Student: A serine catches my eye in this target, a carrier domain-containing protein from Flavobacteriaceae. It follows an aspartate at the start of a helix, within the site covered by an antibody Fv.
The target sequence: MFSFFENKKEKESSSSNEKSSLDIVKELVLRINEDIDTDKIKPEELLENLGLDSIKFMDILLSLEDILGMELEYFIEEIELSEIVRVEDLVNTIDKLKS
The starting antibody: VH: QVQLQQPGTELVKPGASVKLSCKASGYDFTYFFMHWVKQRPGQGLEWIGHIFPLFGRTNYNEKFKRMATLTVDKSSSTAYMQLSSLTSEDSAVYYCARRGLYAIPSDYYWGQGTSVTVSS VL: EIQMTQTTSSLSASLGDRVTISCRASQDIGKPLNWYQQKPDGTVKLLIYYADLLKSGVPSRFSGSGSGTDYSLTISNLEQEDIATYFCQQRKSIRSTFGGGTKLEIK

Tutor: That is S54, and hydrophobic target residues such as F57 and M58 lie nearby. Numbering runs sequentially along each chain, not by an antibody scheme. All structures and binding changes here are computational predictions rather than observations.

Student: What does heavy-chain R57K, in CDR-H2, do?

Tutor: It is predicted to improve binding, and becomes the best design so far. The arginine lies against target E77 and forms a salt bridge with it. Lysine does the same and also touches E73. It may fit this acidic patch better, though that is only an inference.

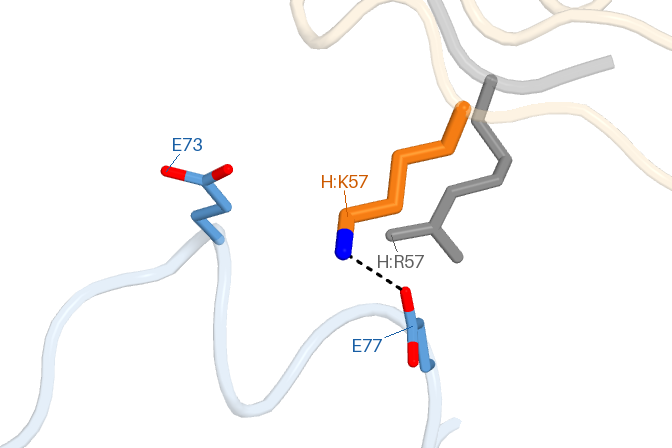
Heavy-chain R57K beside E73 and E77, with the old side chain gray, the new one orange and target residues blue. These views use one predicted model apiece and draw its polar contacts as dashes; a bond that most other predictions lack is treated as absent in the text.

Student: And light-chain K92N, in CDR-L3?

Tutor: The mutation is predicted to be neutral, so lysine stays. Its salt bridge to target E83 disappears, and asparagine only grazes E80, S82 and E83. That charge pair apparently contributes little.

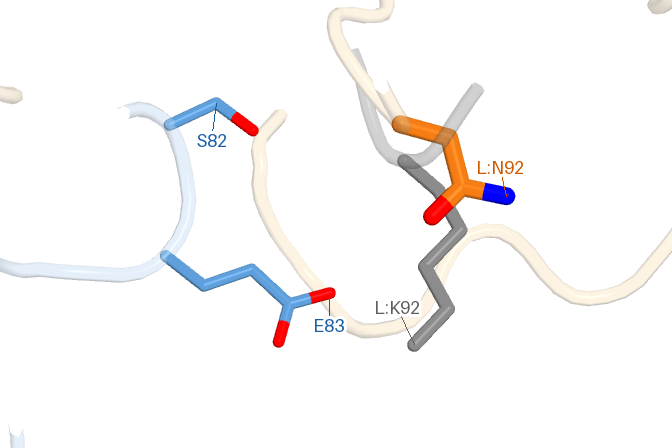
Light-chain K92N near target S82 and E83.

Student: How does heavy-chain Y102D, in CDR-H3, fare?

Tutor: Computed binding goes down sharply, and the variant is dropped. Tyrosine rests against target L47, F57 and I84 and hydrogen-bonds to the backbone of L52. With aspartate, the model cannot place the antibody reliably. A short, charged side chain probably suits that hydrophobic pocket poorly.

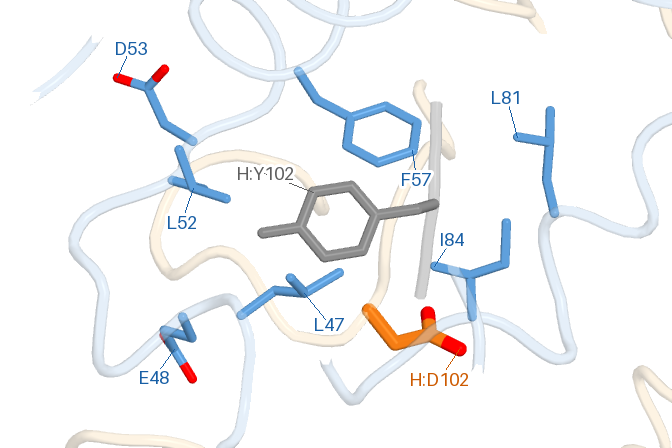
Heavy-chain Y102D laid onto the earlier design's pose, among target L47, L52, F57 and I84.

Student: What about its neighbour, heavy-chain A103N?

Tutor: The modelled interface improves greatly, making this the best design so far. Alanine pairs its backbone with that of target I84. Asparagine pairs with both L81 and I84, hydrogen-bonds to the backbone of S82, and nestles against S82 and V85. Nearby, heavy-chain Y102 gains a hydrogen bond to the E48 backbone, and L101 reaches target L61. The amide plausibly satisfies exposed target backbone and steadies the whole loop.

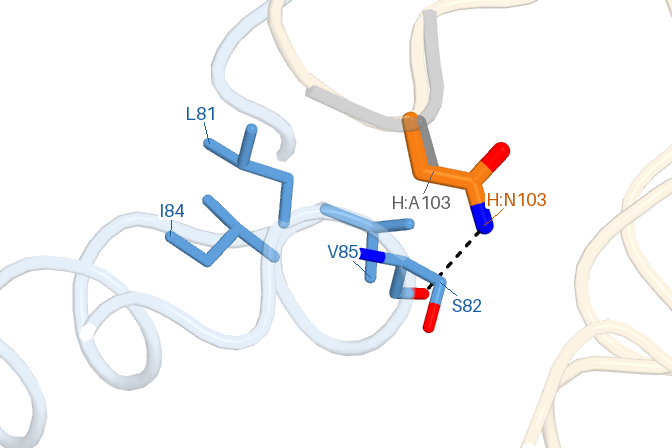
Heavy-chain A103N alongside target L81, S82, I84 and V85.

Student: What happens with heavy-chain Y102F?

Tutor: It comes out far behind in the prediction and is set aside. Phenylalanine lacks only the hydroxyl, but the hydrogen bonds to the target backbone at E48 and L52 go with it. The ring keeps F57 and I84 while leaving L47 and L52 for L61 and L81. This suggests the pocket needs a polar anchor as well as a ring.

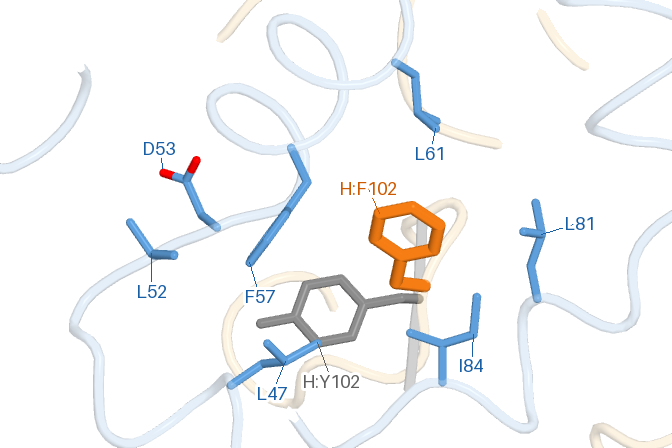
Heavy-chain Y102F amid target L47, L52, F57, L61, L81 and I84.

Student: Suppose heavy-chain Y102F comes with light-chain R95P, in CDR-L3?

Tutor: The pair is predicted to be strongly deleterious, and neither is kept. The ring again loses its hydrogen bonds and shifts toward target L61 and L81, now also meeting L90. Light-chain position 95 has no lasting contact as arginine or proline. Y102F alone does similar damage, so this says little about the proline.

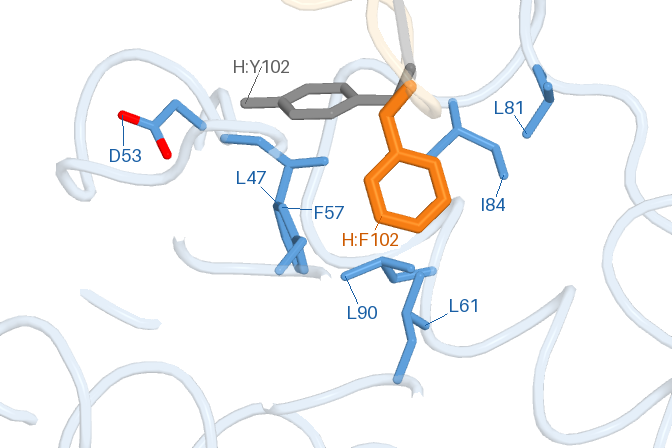
Heavy-chain Y102F near target F57, L61, L81, I84 and L90.

Student: How about heavy-chain L54Y, in CDR-H2, with light-chain R91Q, in CDR-L3?

Tutor: Computed binding goes up, and both join the best design so far. Tyrosine lies against target M58, as leucine does. Glutamine retains the backbone hydrogen bond to S82 but gives up the arginine's packing there. Aromatic rings often sit well on methionine, yet neither mutation is isolated. A few CDR-H3 contacts even vanish, so the contacts do not explain the gain.

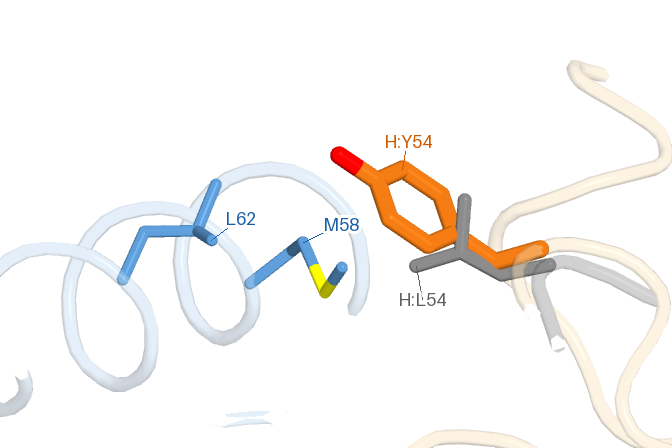
Heavy-chain L54Y next to target M58 and L62.

Student: And heavy-chain Y54T together with heavy-chain D107T, in CDR-H3?

Tutor: The modelled interface deteriorates, so both are discarded. Threonine at 54 hardly reaches target M58. At 107, the aspartate's hydrogen bond to target S54 gives way to a glancing touch, and heavy-chain L101 also leaves that serine. Lost packing, lost hydrogen bonding or both could be responsible.

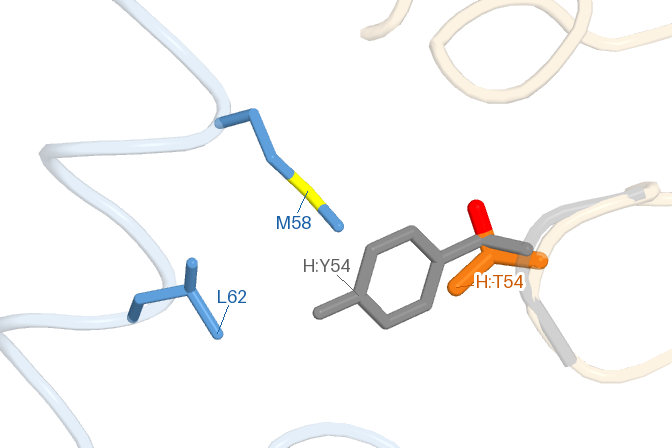
Heavy-chain Y54T facing target M58 and L62.

Student: What comes of heavy-chain Y102F plus heavy-chain N103G?

Tutor: They are predicted to impair binding severely and are not carried forward. Phenylalanine again lets go of target E48 and L52. Glycine keeps the backbone pairing with I84 but loses the asparagine's contacts with L81, S82 and V85. That looks costly, but Y102F is so damaging alone that glycine's share is unknown.

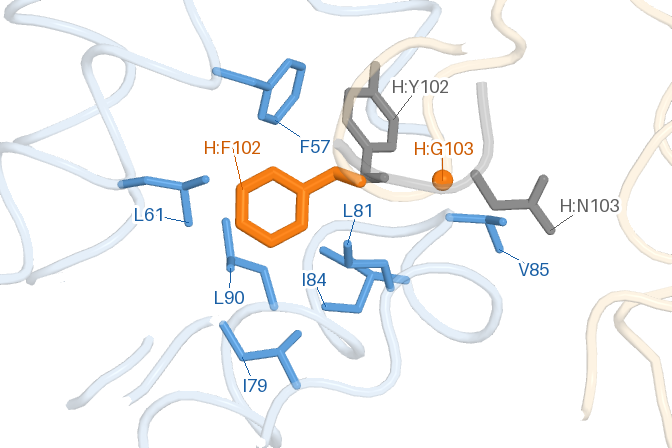
Heavy-chain Y102F and N103G with target F57, L61, L81, I84, V85 and L90.

Student: What does heavy-chain F55Y, in CDR-H2, change?

Tutor: Computed binding stays about level, and phenylalanine remains. Either ring rests on target L72 and E73, and tyrosine adds a hydrogen bond to the E73 backbone. A new bond need not pay off, perhaps because it merely replaces one to water.

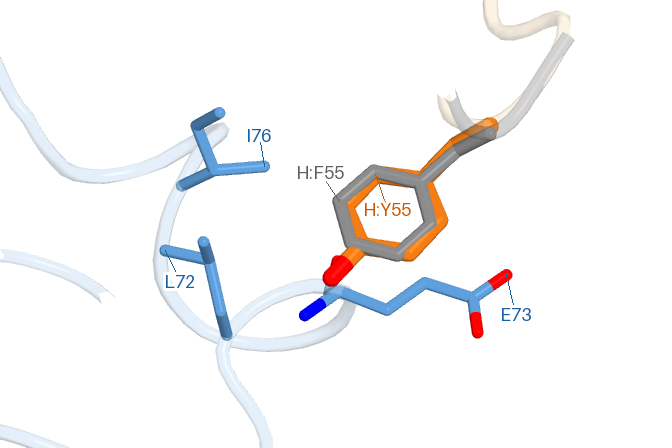
Heavy-chain F55Y by target L72, E73 and I76.

Student: Then heavy-chain D28L, in CDR-H1?

Tutor: It is neutral in the prediction and is not adopted. Aspartate and leucine both touch target I55. Leucine seems the more natural partner, but this spot appears indifferent to the swap.

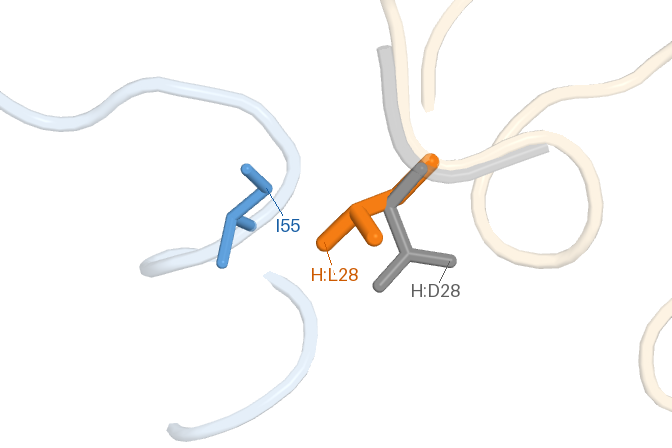
Heavy-chain D28L beside target I55.

Student: Where does heavy-chain K57S land?

Tutor: About even in the prediction, so lysine is retained. Serine holds no consistent contact, giving up the salt bridge to target E77, the hydrogen bond to the E73 backbone and the packing on both. The contacts do not explain why lysine beats arginine yet ties with serine, but the positive charge seems dispensable.

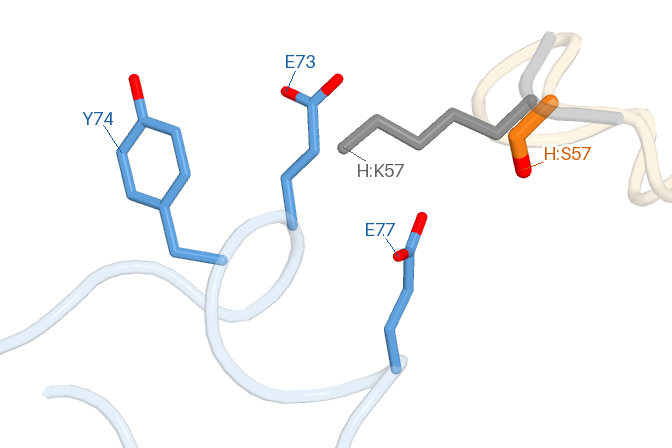
Heavy-chain K57S opposite target E73, Y74 and E77.

Student: And heavy-chain Y102F alone, on the current background?

Tutor: The modelled interface deteriorates badly, and tyrosine stays. The ring trades target L47 and L52 for L81 and L90, and the hydrogen bonds to E48 and L52 are gone. Heavy-chain N103 also loses its backbone pairing with L81, which suggests the hydroxyl helps position the neighbouring residue.

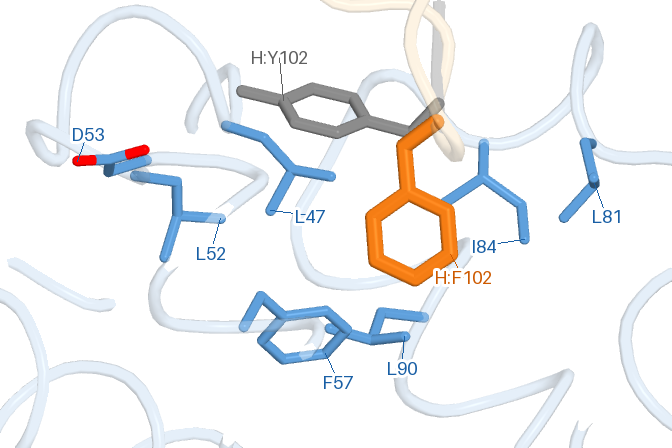
Heavy-chain Y102F surrounded by target L47, L52, F57, L81, I84 and L90.

Student: What is the effect of light-chain Q91E?

Tutor: Predicted binding hardly moves, and glutamine is kept. Both residues hydrogen-bond to target S82 through their own backbone, which may be why the added charge matters little. Heavy-chain F52 loses touch with M58 at no evident cost.

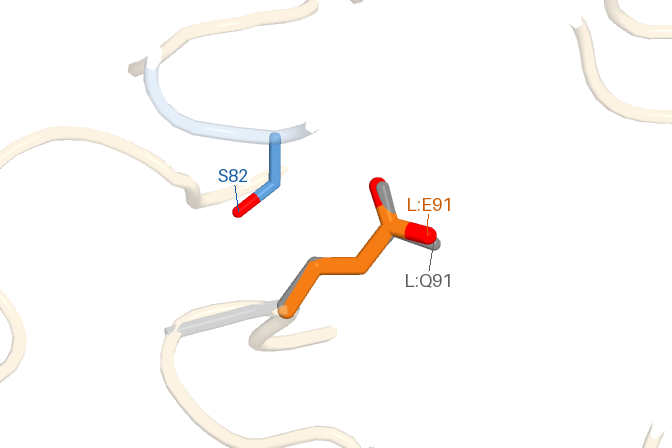
Light-chain Q91E near target S82.

Student: How does heavy-chain Y102E do?

Tutor: It falls far behind in the prediction and is dropped. Glutamate only brushes target L81 and S82, with none of the tyrosine's packing or hydrogen bonds. Like aspartate, it probably cannot fill the pocket, and burying a negative charge in an acidic target would be costly.

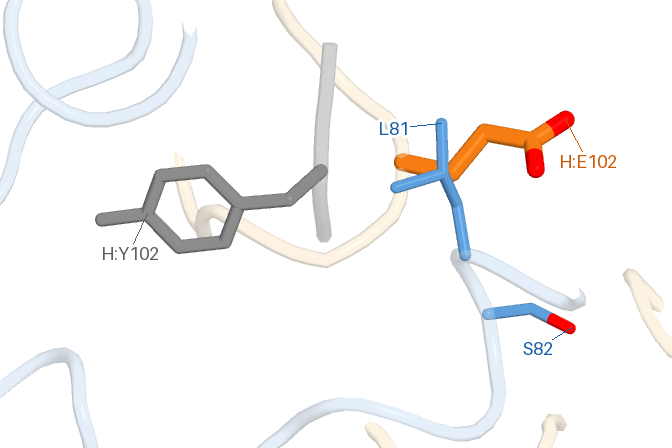
Heavy-chain Y102E near target L81 and S82, with the old binder laid onto the new pose.

Student: So which design is best overall?

Tutor: The one with heavy-chain L54Y, R57K and A103N and light-chain R91Q. It comes out far ahead of the start in the prediction, with a confidently modelled interface.
Its sequence: VH: QVQLQQPGTELVKPGASVKLSCKASGYDFTYFFMHWVKQRPGQGLEWIGHIFPYFGKTNYNEKFKRMATLTVDKSSSTAYMQLSSLTSEDSAVYYCARRGLYNIPSDYYWGQGTSVTVSS VL: EIQMTQTTSSLSASLGDRVTISCRASQDIGKPLNWYQQKPDGTVKLLIYYADLLKSGVPSRFSGSGSGTDYSLTISNLEQEDIATYFCQQQKSIRSTFGGGTKLEIK

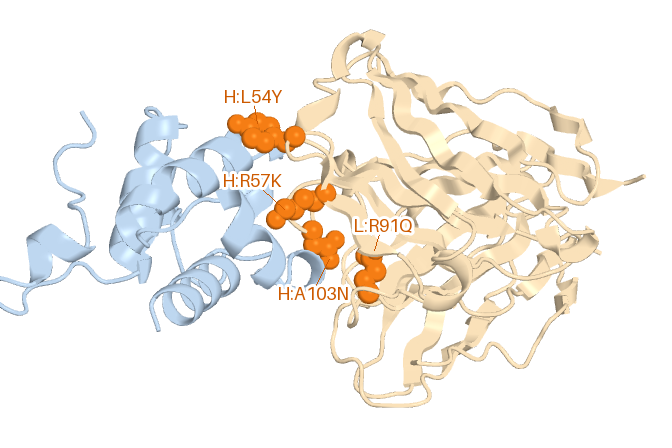
The final complex, with the target pale blue, the binder pale orange and side chains that differ from the start as orange spheres.

Student: What does this target want from a binder?

Tutor: The predictions favor an interface built around CDR-H3. Heavy-chain 102 needs tyrosine, with a ring for target L47, L52, F57 and I84 and a hydroxyl for the backbone at E48 and L52. At heavy-chain 103, asparagine is favored for the stretch from L81 to V85.

With less certainty, since they change only in pairs, the predictions support heavy-chain Y54 over target M58, heavy-chain D107 at target S54, and light-chain Q91, where glutamate does equally well. Heavy-chain 57 takes lysine or serine, with lysine preferred to arginine. Heavy-chain 28 and 55 and light-chain 92 tolerate the substitutions tried.

Above all, the predictions argue against removing the hydroxyl at heavy-chain 102 or putting an acid there, and against shortening heavy-chain 54 and swapping 107 to threonine together.